Biochemist: The target is a MarR family winged helix-turn-helix transcriptional regulator from Bacillota.

Target sequence: MKESDSEKLKLFRETYKDLEGIYDIFPKLCGLSGTEYWALTMINEGITTQHGICERLTLSRQTVNSAFRQLRKKGLIRLEALDDNLRVKHIYLTEAGKDFVEKELQYMHGLEQAVWQMFEDNEKDELVRLLDKYKTLLLKKLKDYKKNETDSSEDLQSQL

Starting binder: ETTADVIEEFIAQAQAILDAGDKSVTKRDLLPGILLAELFIKITRKMLRRAREKGSPEAEIRRYETMLADLKDVLARLKRRRAQ

Here is the predicted structure of the unmutated complex.
């Protein structure tokens, strides 16, 4: 009459995968790829460099540049390199980009807020606390993975 | 209200719009329905698999099977309407 701890873990994984699937709808409703959606969000928050966006999104330069090309093609962003630092291009919203963010991205943020407001304050605190605890413990376990191998193994580092 | 209840409400709403045939109303925004139907198919498959694995009552398994069939039909109809 009990679900094993293994079944609880499986249910947890499937639940957060469902949440990921729900969040993947937001870009599609805006007519954007996932990378385009989040890059545009970062640009709107004031991140103006490719490097900064790659860091915030934990993505490769190639993936982010593909998104920039599409966002430029859609007329939502522009690049500027008008000073002595021509190697670093700055990324800004166009007027169409600002309008798009206001009309489309703000709607999606409103949906998140509506759901969030349906929680009691203690539920909000507990959800954040438990997610952070899981993240921290998982990072600790991943960092310590190599403790069951000899010191000379390079393969452990490649598996991180 | 459960995830199954939410999905069944979606199916009923989508079927009503499609059965009514009013292209001006449904044409405005068919994409959200398509994306939700695709997502709900994936979620319902997982619900069905779990119900079968844990030996849930046959009524529950049949409920999820019906939901899945209805979602696939709704998805196909939505895609056809949008392509027109």
């Amino acid at each position: 009459m009990k679900e094993s701890d293994s079944e609880k873990l499986k249910l947890f994984r499937e639940t957060y995968k469902d949440l990921e699937g729900i969040y993947d709808i937001f870009p599609k409703l805006c007519g954007l790829s996932g990378t385009e959606y989040w890059a545009l969000t970062m640009i709107n928050e004031g991140i103006t460099t490719q490097h900064g966006i790659c860091e915030r999104l934990t993505l490769s330069r190639q993936t982010v540049n593909s998104a920039f090309r599409q966002l430029r093609k859609k007329g939502l962003i522009r690049l500027e390199a008008l000073d002595d630092n021509l190697r670093v291009k700055h990324i800004y919203l166009t007027e169409a980009g600002k309008d798009f963010v206001e009309k489309e991205l703000q709607y999606m943020h409103g949906l998140e807020q509506a759901v969030w407001q349906m929680f009691e304050d203690n539920e909000k605190d507990e959800l954040v606390r438990l997610l952070d605890k899981y993240k921290t413990l998982l990072l600790k376990k991943l960092k310590d993975y190599k403790k069951n191998e000899t010191d000379s193994s390079e393969d452990l580092q490649s598996q991180l | 209200e459960t995830t199954a209840d939410v999905i069944e409400e979606f199916i009923a709403q989508a079927q009503a719009i499609l059965d009514a045939g009013d292209k001006s109303v449904t044409k405005r925004d068919l994409l959200p329905g398509i994306l939700l139907a695709e997502l709900f198919i994936k979620i319902t498959r997982k619900m069905l698999r779990r119900a079968r694995e844990k030996g849930s009552p046959e009524a529950e398994i049949r409920r999820y099977e019906t939901m899945l069939a209805d979602l696939k039909d709704v998805l196909a109809r939505l895609k056809r309407r949008r392509a027109q």

Structural biologist: All the structures and outcomes here are computed predictions, untested by experiment.

Biochemist: The first variant changes binder Ser24 to Gly and Thr26 to Ser, loop residues with no lasting target contact. What happens?

Structural biologist: Predicted affinity is essentially unchanged. The new residues don't engage the target either, which probably explains it. The starting design remains our template, the best so far, on which the next variant is built.

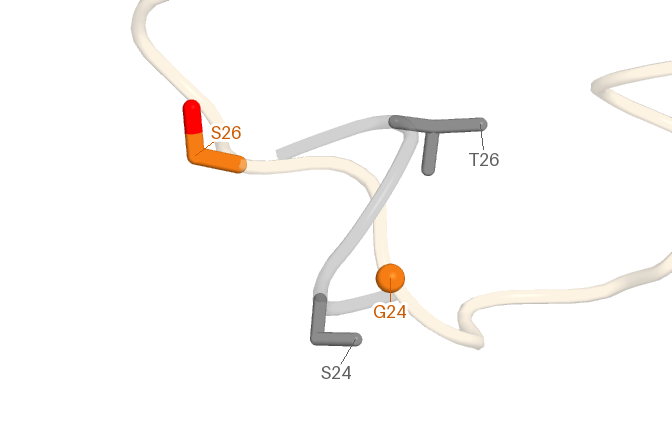
Ser24 to Gly and Thr26 to Ser, with the old binder overlaid on the new pose, old side chains gray and new ones orange; target residues, blue in close-ups, are too distant to appear. Dashes in these pictures mark polar contacts in a single prediction; the text counts only contacts that most of the models share.

Biochemist: In binder helix 2, Arg50 rests against target Leu11, and Glu53 forms a salt bridge with target Lys10. What about Arg50 to Leu with Glu53 to Asp?

Structural biologist: That is a predicted loss, so the template stays. The variant can't be placed reliably on the target. Removing a positive charge near an acidic stretch may hurt, but the pair doesn't separate the two effects.

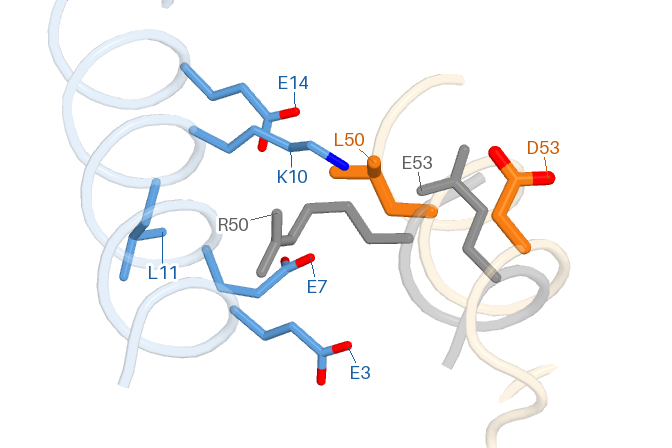
Arg50 to Leu and Glu53 to Asp, near target Lys10, Leu11 and Glu14.

Biochemist: On the same helix, Leu35 lies against target Ile25, Lys28 and Leu29, and Ile43 against target Asp18. Suppose we change Leu35 to Asp and Ile43 to Arg?

Structural biologist: Predicted affinity is far lower, and neither is kept. No dependable pose emerges. Plausibly, aspartate pays heavily for shedding water against a hydrophobic patch, though the arginine could contribute too.

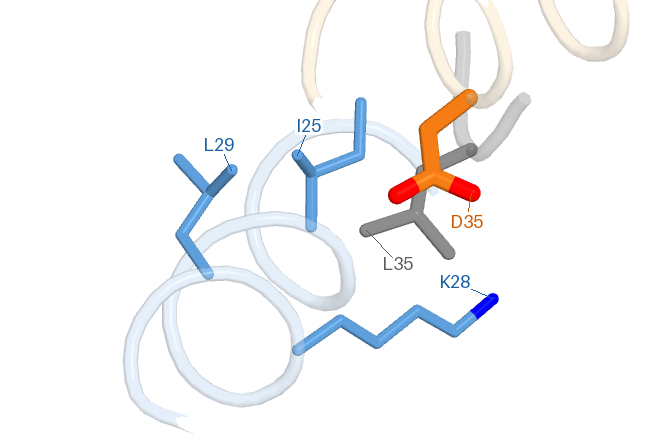
Leu35 to Asp, with target Ile25, Lys28 and Leu29.

Biochemist: Pro32, also in helix 2, touches target Leu29. How does Pro32 to Leu fare with Ile43 to Phe, beside target Asp18?

Structural biologist: It is a better predicted binder and becomes the template. Leu32 still meets Leu29, while Phe43 reaches target Ile22 as well as Asp18. Binder Leu36 gains contact with target Ile25, though binder Arg49 loses its salt bridge to target Glu14. The ring may cover more nonpolar surface, and replacing proline may steady the helix; either could be responsible.

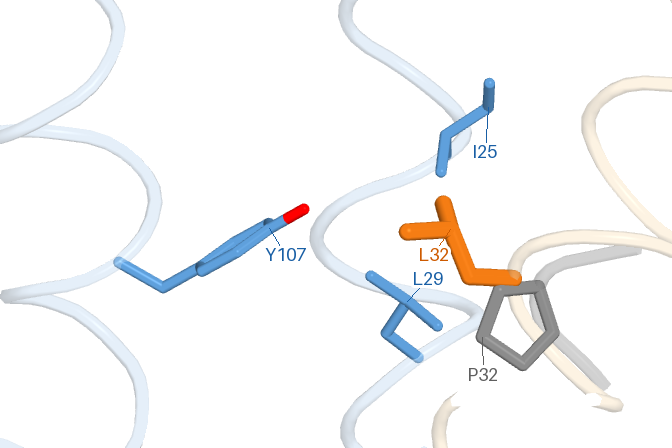
Pro32 to Leu, with target Ile25, Leu29 and Tyr107.

Biochemist: In this template's helix 2, Leu31 touches target Leu29, and Arg50 now pairs with target Glu14. What do Leu31 to Ile and Arg50 to Glu do?

Structural biologist: They are computed to be unfavorable and are dropped. Ile31 retains the Leu29 contact, but Glu50 has no stable partner. I suspect the charge reversal, which puts one acid near another, although the branched isoleucine may also cost something.

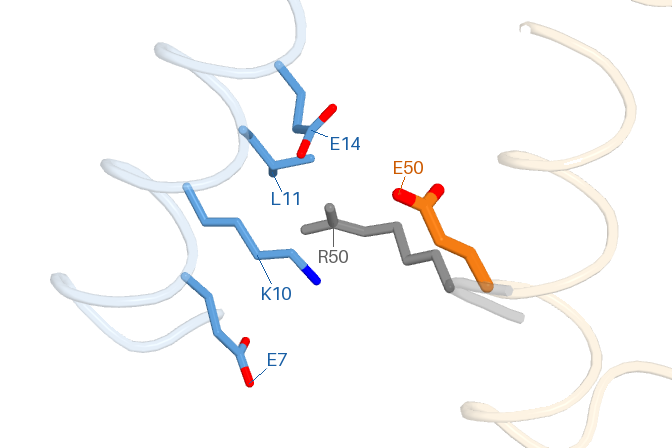
Arg50 to Glu, near target Glu7, Lys10, Leu11 and Glu14.

Biochemist: And Lys79 to Glu, in binder helix 3, where the lysine has no persistent target contact?

Structural biologist: A predicted gain, so Glu79 joins the template. It doesn't engage the target either, so the contacts leave this result unexplained.

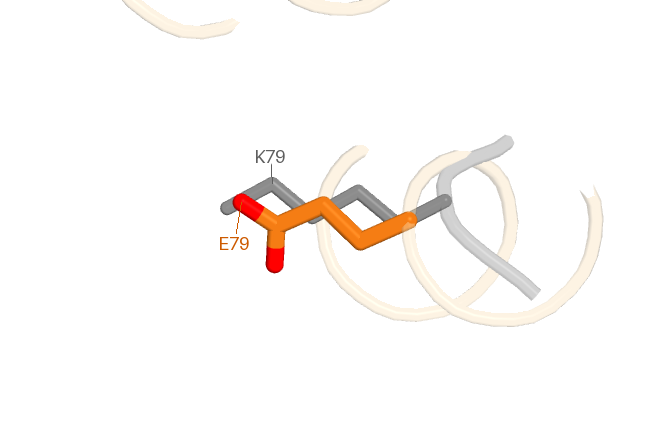
Lys79 to Glu, with no target residue near enough to draw.

Biochemist: Arg28, in binder helix 2, leans on target Leu29 and forms a salt bridge with target Glu104. Binder Leu32 also meets Leu29. What follows from Arg28 to Phe and Leu32 to Ile?

Structural biologist: A large predicted loss, and the template stands. Both new residues touch Leu29, but phenylalanine cannot pair with Glu104. That missing bridge is a likely cause, perhaps compounded by isoleucine's branching close to the helix backbone.

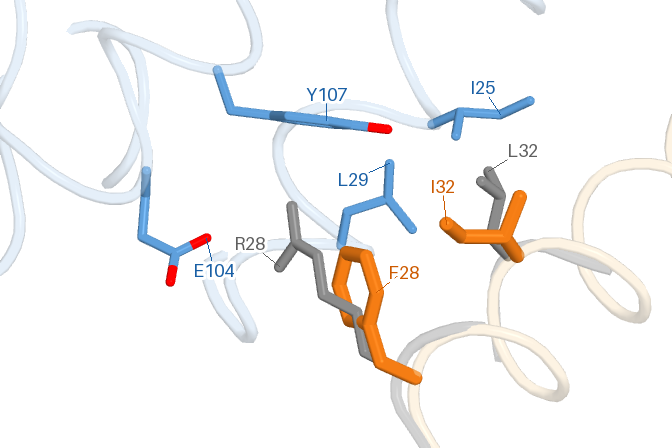
Arg28 to Phe and Leu32 to Ile, with target Ile25, Leu29, Glu104 and Tyr107.

Biochemist: Binder Glu53 has no regular target partner by now. What about Glu53 to Asp alone?

Structural biologist: It is computed to be neutral, so we keep glutamate. Asp53 also lacks a partner and preserves the charge. This hints that Arg50 to Leu drove the earlier paired loss, although that was on a different template.

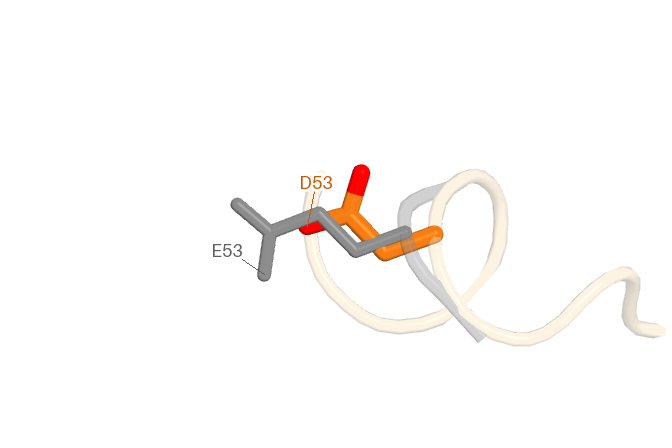
Glu53 to Asp, with no target residue within drawing range.

Biochemist: Midway along helix 2, Leu39 sits against target Gly21 and Ile22. What if Leu39 to Asp accompanies Arg50 to Leu, at the bridge to target Glu14?

Structural biologist: The variant is a much poorer predicted binder and is set aside. Its placement is uncertain, but chemistry suggests two penalties: a charge facing nonpolar surface, and a leucine that cannot form the salt bridge.

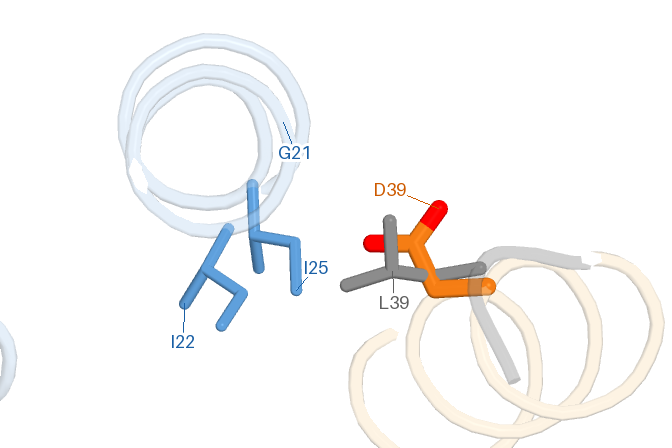
Leu39 to Asp, with target Gly21, Ile22 and Ile25.

Biochemist: Next come Glu1 to Met, at the binder's tip with no settled target contact, and Lys46 to Arg, in helix 2, where lysine pairs with target Asp18.

Structural biologist: Predicted affinity is higher, and both enter the template. Arg46 bridges to both Glu14 and Asp18 on the target, though binder Phe43 loses touch with target Ile22. Arginine's broad guanidinium group seems suited to spanning acids one helical turn apart. Met1 finds no partner, making Arg46 the likelier contributor, but no variant isolates it.

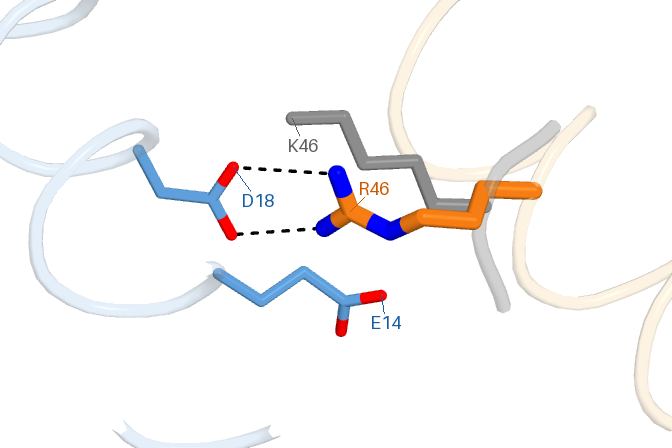
Lys46 to Arg, with target Glu14 and Asp18.

Biochemist: Binder Leu39 now contacts just target Ile22. How does Leu39 to Phe do?

Structural biologist: It gives a predicted loss, so leucine stays. The ring touches target Gly21, Ile22 and Ile25, yet binder Arg46 loses its bridge to target Glu14. The extra bulk may shift the helix, so touching more residues needn't mean fitting better.

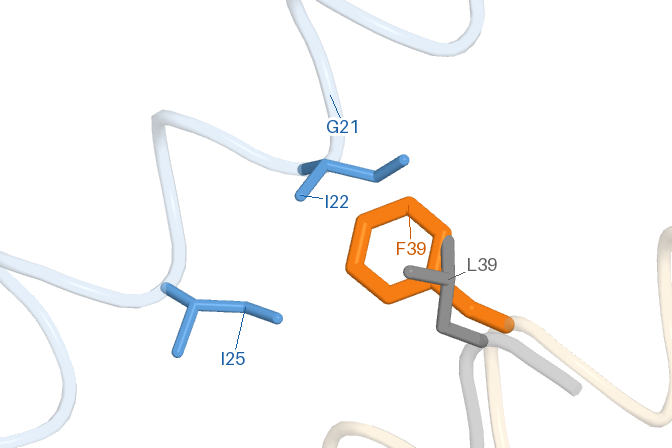
Leu39 to Phe, with target Gly21, Ile22 and Ile25.

Biochemist: Binder Arg28 still meets target Leu29 and Glu104, with the target's positive Lys103 nearby. Binder Leu32 only grazes target Ile25, Leu29 and Tyr107. What about Arg28 to Lys with Leu32 to Phe?

Structural biologist: Predicted affinity is lower, and the template is unchanged. Lys28 keeps the Leu29 contact and the Glu104 bridge, and Phe32 settles against Ile25 and Leu29. Those contacts look reasonable and don't account for the loss.

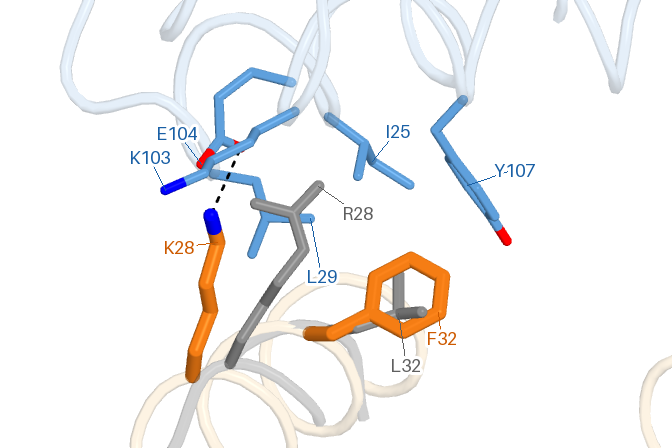
Arg28 to Lys and Leu32 to Phe, with target Ile25, Leu29, Lys103, Glu104 and Tyr107.

Biochemist: Binder Phe43 lies against target Asp18, while Arg46 bridges that acid and target Glu14. What comes of Phe43 to Tyr and Arg46 to Phe?

Structural biologist: The pair is computed to be strongly unfavorable and is discarded. Tyr43 only brushes Asp18, and Phe46 rests on Glu14 without balancing its charge. Binder Arg50 loses its Glu14 bridge too. Dismantling this charged network probably explains much of the loss, though tyrosine's hydroxyl may add to it.

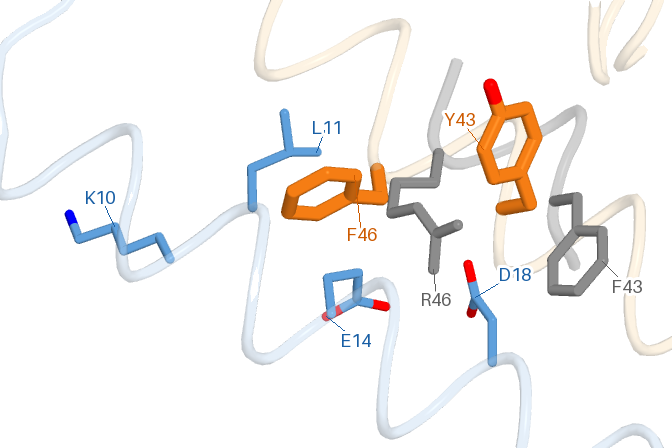
Phe43 to Tyr and Arg46 to Phe, near target Lys10, Leu11, Glu14 and Asp18.

Biochemist: Consider Arg28 to Ile, at the contact with target Leu29 and Glu104, plus Leu36 to Phe, where helix 2 meets target Ile25.

Structural biologist: Predicted affinity is much lower, so neither carries forward. There is no trustworthy pose to inspect. Isoleucine cannot make the salt bridge, and the ring might crowd Ile25.

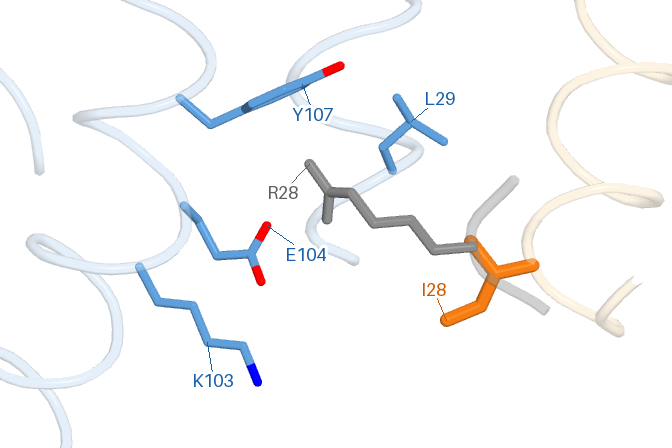
Arg28 to Ile, with target Leu29, Lys103, Glu104 and Tyr107.

Biochemist: With binder Leu36 against target Ile25 and Arg50 paired with target Glu14, what do Leu36 to Asp and Arg50 to Tyr give?

Structural biologist: A far poorer predicted binder, so we retain the template. How it would sit is unclear. Aspartate presumably suits the nonpolar Ile25 badly, while tyrosine offers Glu14 no positive charge.

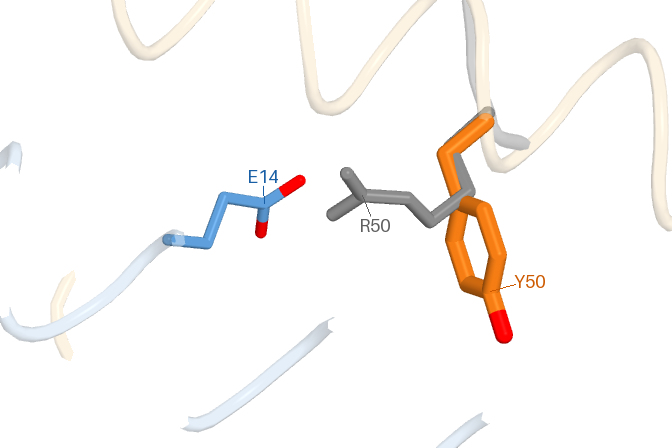
Arg50 to Tyr beside target Glu14, with the variant overlaid on the template's pose.

Biochemist: Val74, in binder helix 3, makes no sustained target contact. What about Val74 to Ile?

Structural biologist: Predicted affinity is about the same, and valine stays. Ile74 likewise doesn't engage the target. Binder Arg46 loses its bridge to target Glu14 here without evident cost, which cautions against explaining other outcomes by that bridge alone.

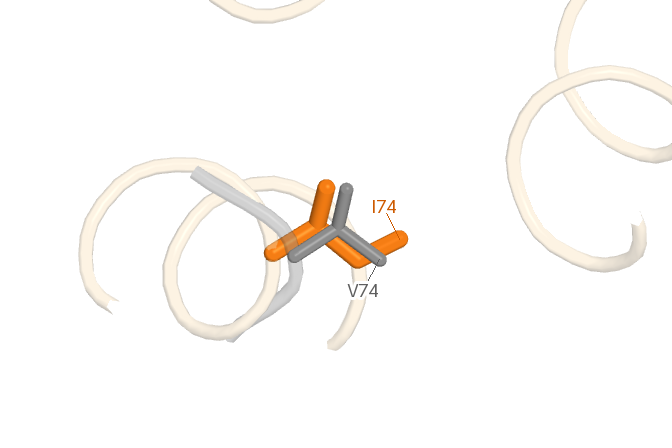
Val74 to Ile, with no target residue close enough to show.

Biochemist: And Arg28 to Lys with Leu32 to Val? The arginine meets target Leu29 and Glu104, and the leucine skims target Ile25, Leu29 and Tyr107.

Structural biologist: That brings a large predicted loss, and the template holds. Lys28 bridges to Glu104 but no longer touches Leu29, while Val32 does touch it. The same lysine fares less badly alongside Phe32, so position 32 appears to matter. Valine is smaller and favors helices less, which could loosen this end of the interface.

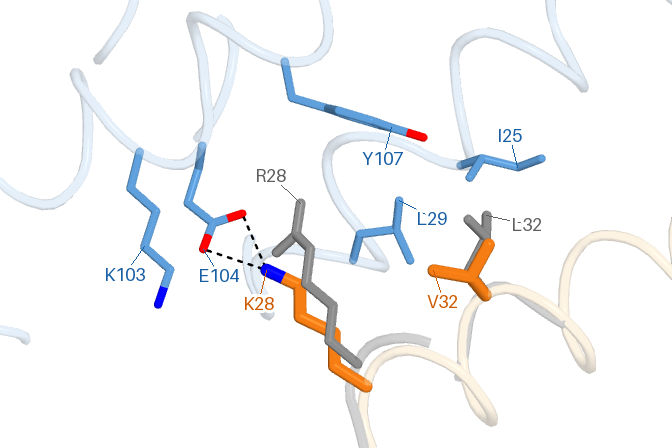
Arg28 to Lys and Leu32 to Val, with target Ile25, Leu29, Lys103, Glu104 and Tyr107.

Biochemist: Which design comes out best overall?

Structural biologist: The template carrying Glu1 to Met, Pro32 to Leu, Ile43 to Phe, Lys46 to Arg and Lys79 to Glu. It is a far better predicted binder than the start, with a confidently modelled interface.

Final binder: MTTADVIEEFIAQAQAILDAGDKSVTKRDLLLGILLAELFIKFTRRMLRRAREKGSPEAEIRRYETMLADLKDVLARLERRRAQ

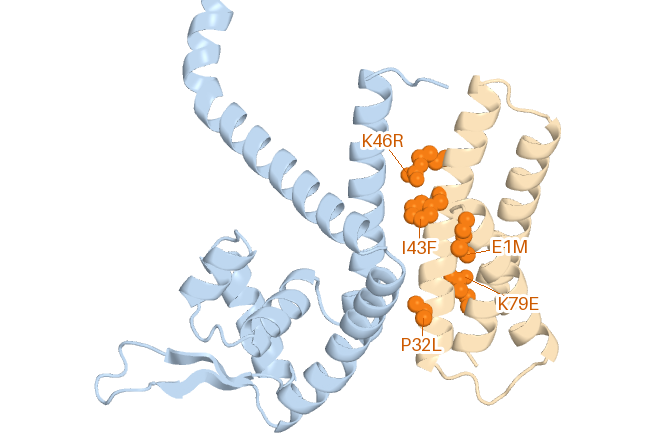
The whole final complex, with the target pale blue, the binder pale orange and side chains that differ from the start as orange spheres.

Biochemist: So what does this target want from a binder?

Structural biologist: The predictions favor a helix with a hydrophobic face flanked by positive charges. Binder leucines 31, 35, 36 and 39 cover the target strip formed by Ile22, Ile25, Lys28 and Leu29. At one end, binder Arg28 lies on target Leu29 and pairs with Glu104. At the other, binder Arg46 pairs with target Glu14 and Asp18, and Arg50 with Glu14. Binder Leu32 and Phe43 are favored as a pair, and Glu79 helps for reasons the contacts don't reveal.

They disfavor variants that put aspartate into the leucine face, replace those arginines, or place isoleucine or valine at position 32, although that evidence comes from paired substitutions. Extra bulk is no sure remedy either: at position 39, where it is tried alone, phenylalanine gives lower predicted affinity than leucine.